The target was a DUF1488 domain-containing protein from a Deltaproteobacteria bacterium.

Target sequence: MDVEFGADEWFDHQRRKIVWFSAVVDEKCIDCGISIEALADHFGAFHDNPLPAFRNHRERIREVAARLIRERRFEDDGTIVIRSADLLQH

Starting binder sequence: PETEKERELRLDVEQLSEEKQRMVAEYAAAVRAGASPEELARLEKSFGRKLTAPLRITMEAIREIAQ

Predicted starting complex, target first:
């Protein structure tokens, strides 16, 4: 499975407290997100300005999103959401 | 003066790419013009693969403010 990512990160500070980004699989777009809590816990993000931390760790975040997509771990709404537990690889 | 909801929408839109900002402006204009649900749905479909969560969220906020 070939997973590609868009360049647009977007901070949803009001509703979900996540940073949204996009994946493309087989020409279909998948909405991906990472919680602000996960960014703060693992990448040192500031809760009111998390995008720099996202950008500094973009490759790692994308690798985790790709893993969740390959494992078909979609939320009920069809999105992929990375939480702190997803960043604890063994 | 700008309401808090309008300020939040403006800040959310400013994070979007230039292309998506143009799409939001087009959507907002259609809502102001009283476009039907069917017309708005056709406009959304025209955005294609660009219709990701950030764009959907901002369009939803536009509808809410218009009510």
């Amino acid at each position: 499975m070939d997973v590609e990512f868009g360049a647009d990160e977007w901070f949803d500070h009001q509703r979900r407290k996540i940073v949204w980004f996009s994946a493309v699989v087989d020409e279909k777009c998948i909405d991906c997100g990472i919680s602000i809590e996960a960014l703060a816990d693992h990448f040192g993000a500031f809760h009111d300005n998390p995008l720099p931390a996202f950008r500094n760790h973009r490759e790692r975040i994308r690798e985790v999103a790709a893993r969740l997509i390959r494992e078909r771990r979609f939320e009920d709404d069809g999105t992929i959401v990375i939480r702190s537990a997803d960043l604890l690889q063994h | 003066p700008e309401t808090e909801k309008e300020r939040e929408l403006r800040l959310d839109v400013e994070q979007l790419s230039e292309e998506k900002q143009r799409m939001v402006a087009e959507y907002a204009a259609a809502v102001r013009a009283g476009a039907s649900p069917e017309e708005l749905a056709r406009l959304e479909k025209s955005f294609g693969r660009k219709l990701t969560a950030p764009l959907r969220i901002t369009m939803e906020a536009i509808r809410e403010i218009a009510q």

Every structure and outcome described here was a computed prediction, and none was measured in the laboratory.

## Round 1: D12Y

The takeaway for D12Y was that predicted binding deteriorated sharply relative to the starting design, which remained the reference. In the binder's first helix, Asp12 had rested against target Trp10, hydrogen-bonded to it through the backbone, and formed a hydrogen bond with target His13. With tyrosine, the binder could not be placed reliably, perhaps because the ring was too bulky for this site.

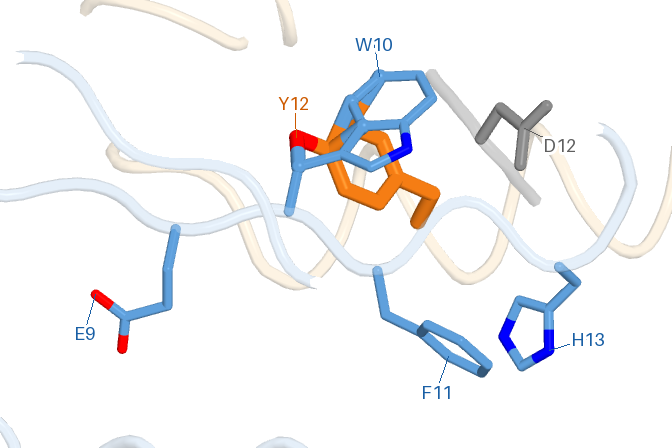
D12Y is shown near target Trp10 and His13, with the old side chain in gray, the new one in orange and target residues in blue. These views use one predicted model apiece and draw its polar contacts as dashes; the text follows the consensus of the predictions, so the two can differ.

## Round 2: Q15I

Q15I probably impaired binding severely and was discarded. Binder Gln15, in the same helix, had lain against target Trp10 and Phe11 while hydrogen-bonding to the Phe11 backbone. Isoleucine left the binding mode uncertain. Its side chain cannot form hydrogen bonds, which suggested that hydrophobic contact alone was insufficient here.

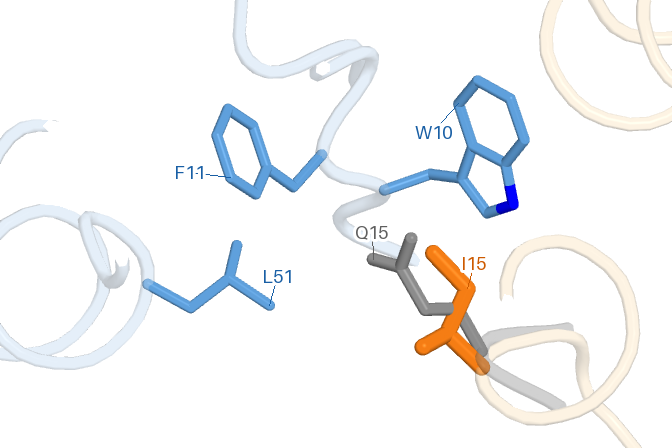
Q15I is overlaid on the earlier design's pose beside target Trp10, Phe11 and Leu51.

## Round 3: K20R and R49K

Carrying K20R and R49K, the modelled complex appeared more stable, and this design became the reference. In the binder's second helix, Lys20 had formed a salt bridge with target Asp8, whereas Arg20 made no lasting contact. At loop position 49, lysine preserved arginine's salt bridge and hydrogen bond to the backbone of target Glu27, and also packed against that residue. This closer fit may have helped, although the two changes were not separated.

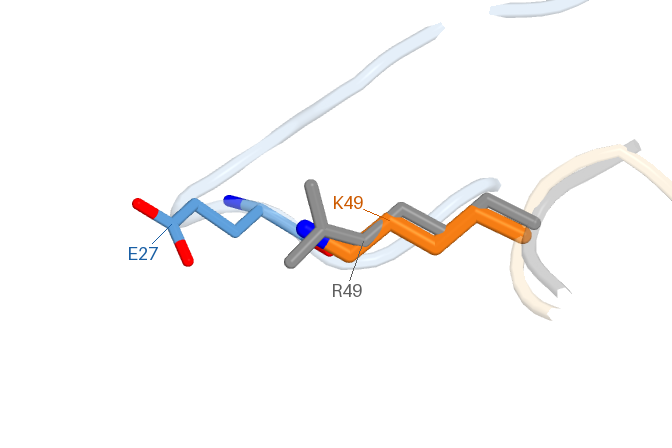
R49K is shown with target Glu27.

## Round 4: D12Y

On the new background, D12Y brought a steep fall in predicted binding and was again rejected. Binder Asp12 now paired its Trp10 contacts with a salt bridge to target Arg15. Neutral tyrosine could not supply that charge, and no dependable pose emerged. Both rounds suggested a preference for a small, polar residue.

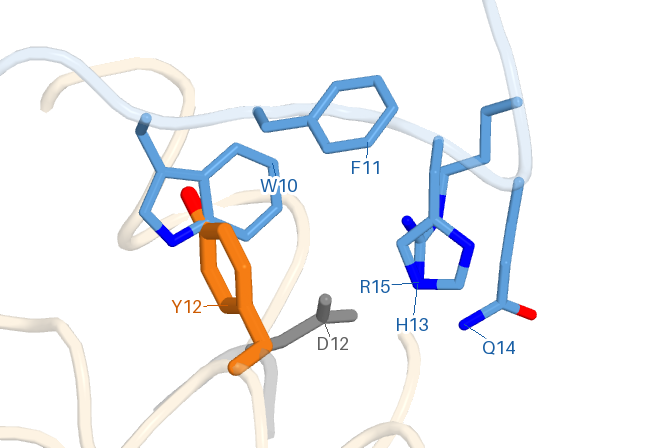
D12Y is overlaid on the earlier design's pose near target Trp10, His13 and Arg15.

## Round 5: Q15T and A53G

Q15T with A53G was expected to weaken binding greatly, so the reference stood. No clear docking arrangement remained. Threonine may have been too short to reach the target Phe11 backbone as glutamine had. In the binder's fourth helix, Ala53 had nestled against target Trp20 and Asp31, with its backbone hydrogen-bonded to Asp31. Glycine removed the methyl group and tends to loosen helices, so either change could have been responsible.

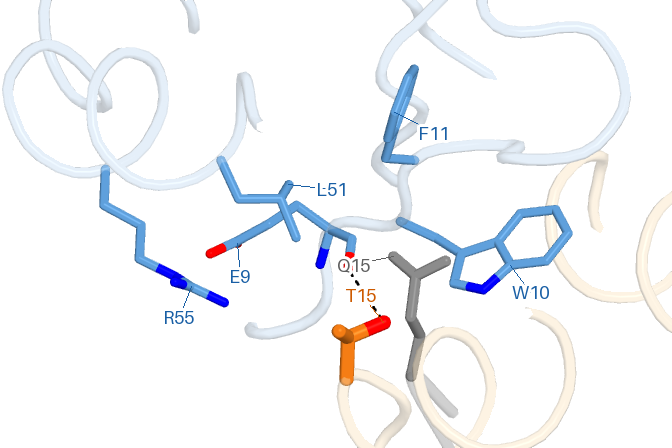
Q15T is shown near target Trp10, Phe11 and Leu51.

## Round 6: Q15M and I57K

With Q15M and I57K, the predicted complex looked far less stable than the reference, and neither was kept. The binder's position became uncertain. Methionine lacked the amide that Gln15 had offered to target Phe11. Binder Ile57, in the fourth helix, had fitted against target Trp10, Arg15 and Trp20, where lysine would bring a positive charge close to an arginine. Both explanations were plausible.

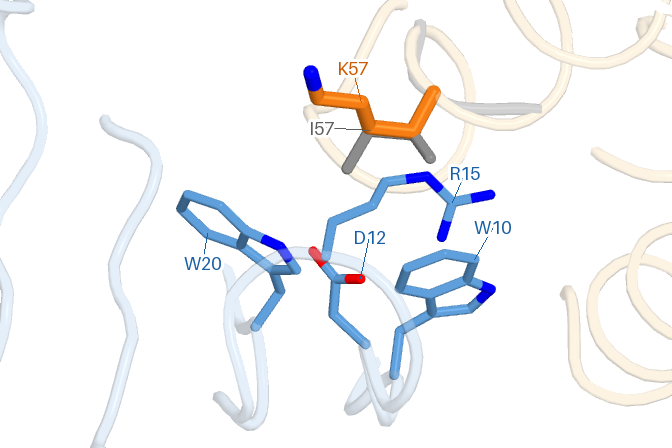
I57K is overlaid on the earlier design's pose among target Trp10, Arg15 and Trp20.

## Round 7: D12Y and A53P

The verdict on D12Y with A53P was a large loss of predicted binding, and the pair was dropped. No credible pose was found. Proline might have distorted the helix where Ala53 met target Trp20 and Asp31. However, replacing Asp12 and its Arg15 salt bridge with tyrosine had already been damaging alone, so little could be inferred about proline.

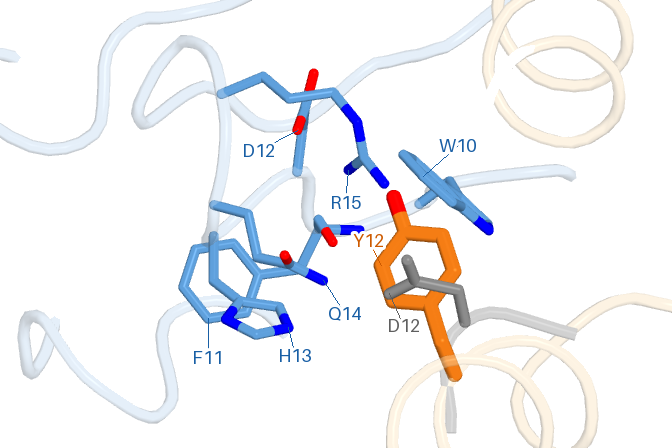
D12Y is overlaid on the earlier design's pose near target Trp10, His13 and Arg15.

## Round 8: A61I

A61I probably impaired binding substantially, leaving the reference unchanged. Ala61, in the binder's fourth helix, had made no persistent contact with the target, yet the isoleucine variant could not be docked with confidence. The contacts did not explain this result.

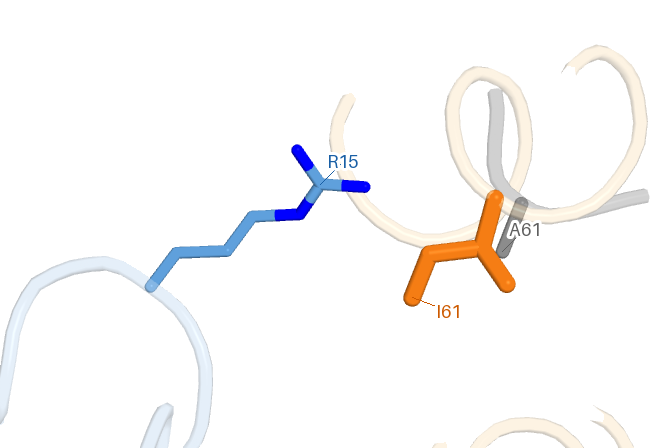
A61I is shown near target Arg15.

## Round 9: R56E

Carrying R56E, the modelled complex appeared much less stable, and the change was rejected. Arg56, in the binder's fourth helix, had formed a salt bridge with target Asp31, whereas glutamate held no stable contact. This single change implied that the charge pairing mattered, since it replaced an attraction with a likely repulsion.

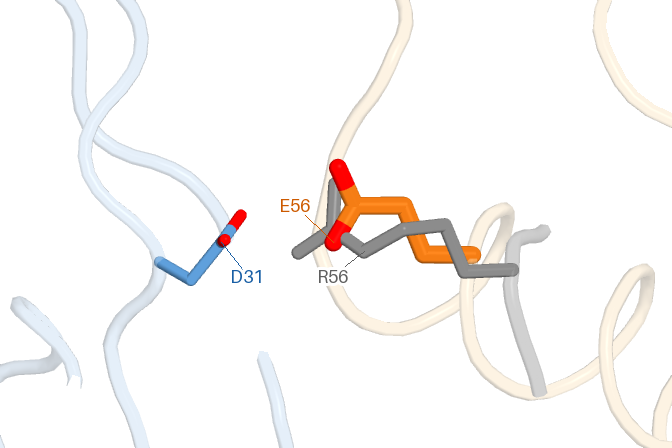
R56E is shown with target Asp31.

## Round 10: L16F

For L16F, predicted binding deteriorated markedly, and leucine was retained. Leu16, in the loop after the binder's first helix, had leaned on target Trp10. Although aromatic rings can pack well together, phenylalanine gave no well-defined pose. Its larger, flatter side chain may not have suited the space beside the tryptophan.

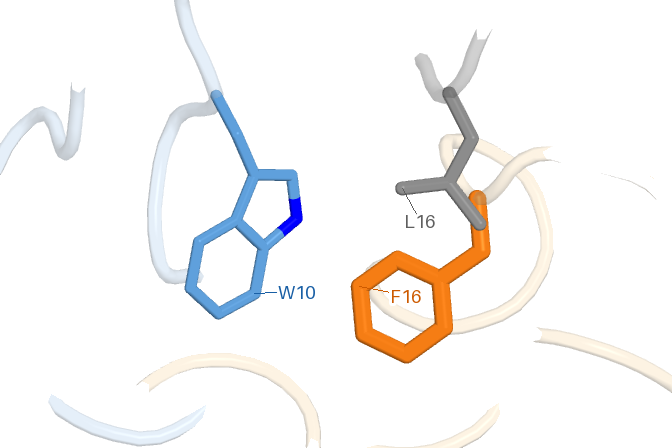
L16F is shown with target Trp10.

## Round 11: T52N and A61W

T52N with A61W was predicted to impair binding heavily and was not adopted. Binder Thr52, in a loop, had grazed target Ser22, Cys29 and Asp31, while asparagine brushed only Ser22 and Asp31. Unlike alanine, Trp61 reached target Gln14, and binder Glu64 gained a salt bridge with target Arg15. These contacts did not account for the decline, and showed that added interactions need not improve a design.

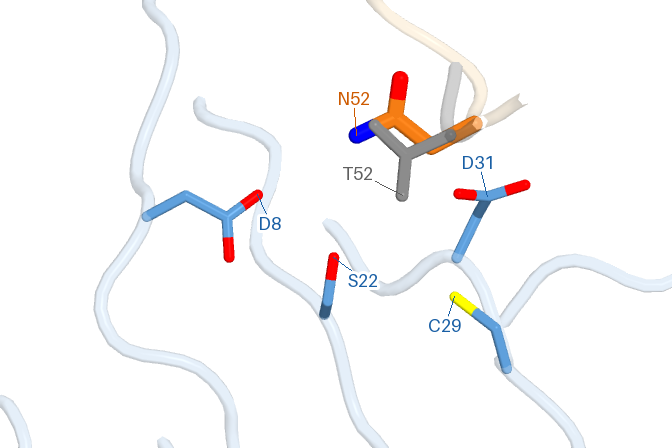
T52N is shown near target Ser22, Cys29 and Asp31.

## Round 12: L16D and A53F

With L16D and A53F, the computed complex seemed far less stable, so the reference was kept. No settled binding mode was obtained. Aspartate put a charge where Leu16 had covered target Trp10, and phenylalanine put a large ring where Ala53 had approached target Trp20 and Asp31. Lost hydrophobic contact, crowding or both may have been at work.

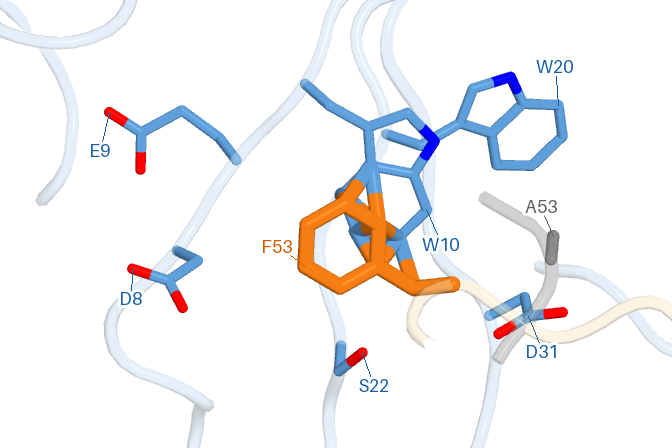
A53F is shown near target Trp10, Trp20 and Asp31.

## Round 13: E8V and T58V

The takeaway for E8V with T58V was that predicted binding improved, and both entered the reference. In the binder's first helix, Val8 packed against target His13 and Gln14 as glutamate had, but without a charge. In the fourth helix, Thr58 had only skimmed target Trp10, whereas Val58 sat against it. Exchanging a hydroxyl for a methyl group plausibly suited that aromatic surface, but neither change could be credited alone.

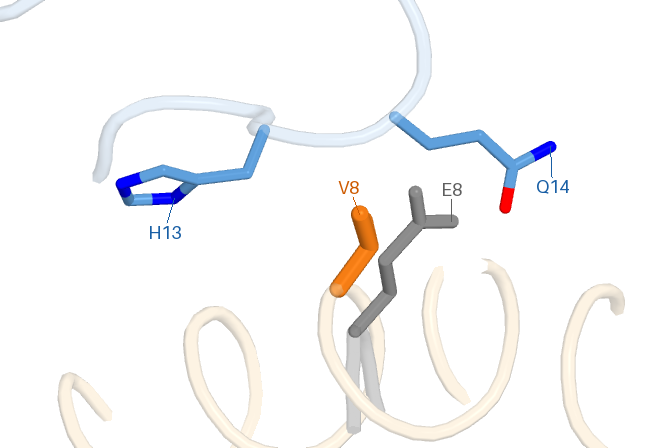
E8V is shown with target His13 and Gln14.

## Round 14: Q15L and A61F

Q15L with A61F probably impaired binding, and the pair was set aside. Binder Leu15 packed against target Trp10, Phe11, His13 and Leu51, but lost glutamine's hydrogen bonds to His13 and the Phe11 backbone. Phe61 rested on target Gln14, which alanine had scarcely reached. Broader packing apparently did not compensate for the lost polar bonds, although Phe61 may itself have been costly, as every variant enlarged there had fared poorly.

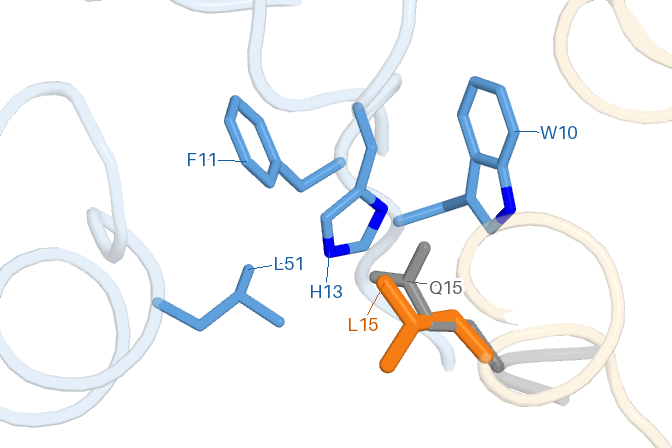
Q15L is shown among target Trp10, Phe11, His13 and Leu51.

## Round 15: P54F and E60D

Carrying P54F and E60D, the modelled complex appeared far less stable than the reference, which was retained. Its geometry could not be established. In the binder's fourth helix, Pro54 had fitted against target Trp10 and Trp20, and Glu60 had formed a salt bridge with target Arg15. Phenylalanine may have crowded the tryptophans, or the shorter aspartate may have fallen short of the arginine.

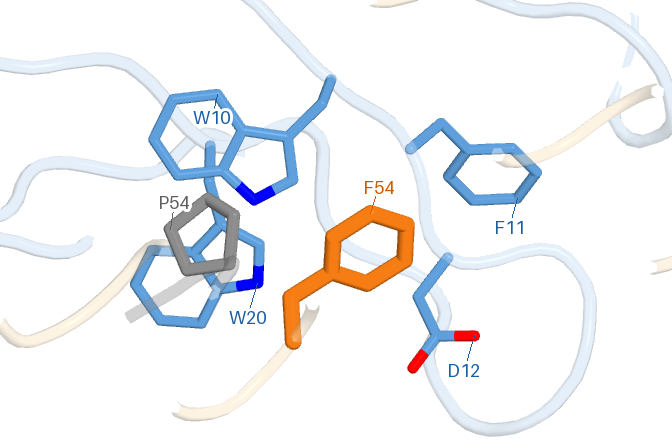
P54F is shown near target Trp10 and Trp20.

## Round 16: R20K

With R20K, predicted binding improved, and this design became the reference. The change restored the binder's original lysine but not its salt bridge with target Asp8. Neither arginine nor lysine engaged the target consistently, so the contacts left the gain unexplained. The result did suggest, on a different background, that the benefit in round 3 had come from R49K.

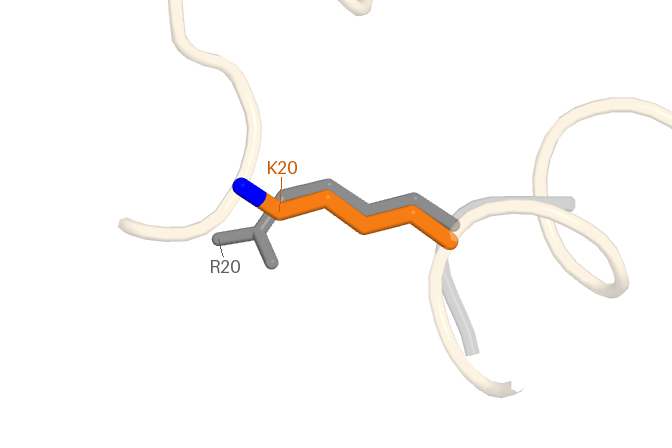
R20K is shown with no target residue close enough to be drawn.

## Round 17: A53F and P54V

A53F with P54V was expected to impair binding severely and was discarded. The variant had no reliable pose. Binder Ala53 and Pro54 had together formed a compact surface against target Trp10, Trp20 and Asp31. A bulky ring and a branched side chain may both have disturbed that fit, but their effects could not be distinguished.

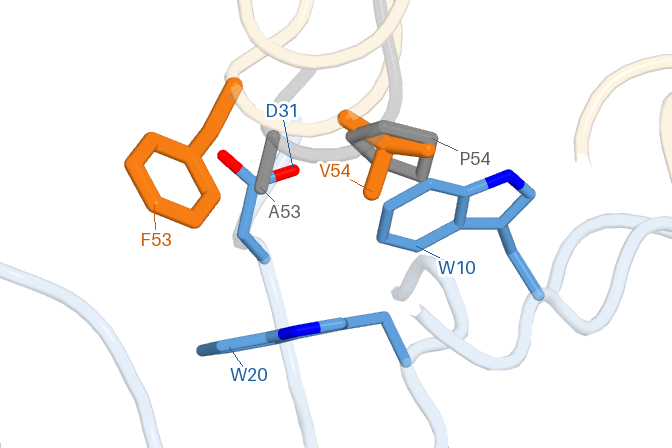
A53F and P54V are shown near target Trp10, Trp20 and Asp31.

## Round 18: L11Q and R56Q

With L11Q and R56Q, the predicted complex looked much less stable, and the reference stood. The binder's placement was again unresolved. Leu11, in its first helix, had packed against target His13, and glutamine made that surface more polar. Gln56 lacked the charge needed for the salt bridge with target Asp31, a loss consistent with round 9, though not isolated here.

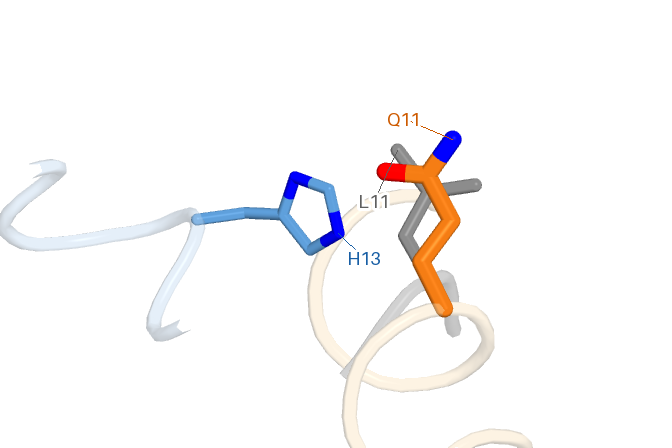
L11Q is shown with target His13.

## The final design and the target's preferences

The best design came from round 16 and differed from the start by E8V, R49K and T58V. Its predicted binding was far better, and its interface was modelled with confidence.

Final binder sequence: PETEKERVLRLDVEQLSEEKQRMVAEYAAAVRAGASPEELARLEKSFGKKLTAPLRIVMEAIREIAQ

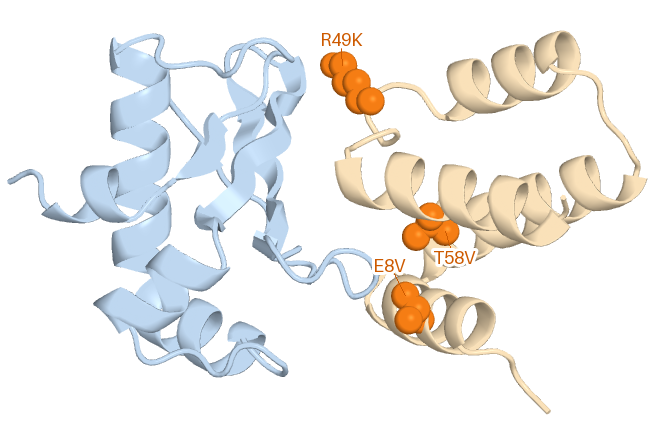
The final complex is shown with the target in pale blue, the binder in pale orange and the side chains that differ from the start as orange spheres.

The predictions favored compact, nonpolar side chains around target Trp10 and Trp20. Binder Leu16 covered Trp10, Pro54 and Ile57 met both tryptophans, and Ala53 lay against Trp20 and Asp31. Val8 and Leu11 extended the packing to target His13. Valine at position 58 belonged to a favored pair, although its Trp10 contact did not persist in the final model.

The predictions also favored specific polar partners: aspartate at binder position 12 for target Trp10 and His13, glutamine at 15 for His13 and the Phe11 backbone, arginine at 56 for Asp31, and lysine at 49 for the Glu27 backbone. Lysine was preferred to arginine at position 20, for no evident structural reason.

They disfavored aromatic residues at binder positions 12 and 16, loss of the amide at 15, loss of the positive charge at 56, and enlargement of Ala61. Bulk at 53 or 54 and charge at 16 or 57 also appeared worth avoiding, although these were tested only alongside other changes.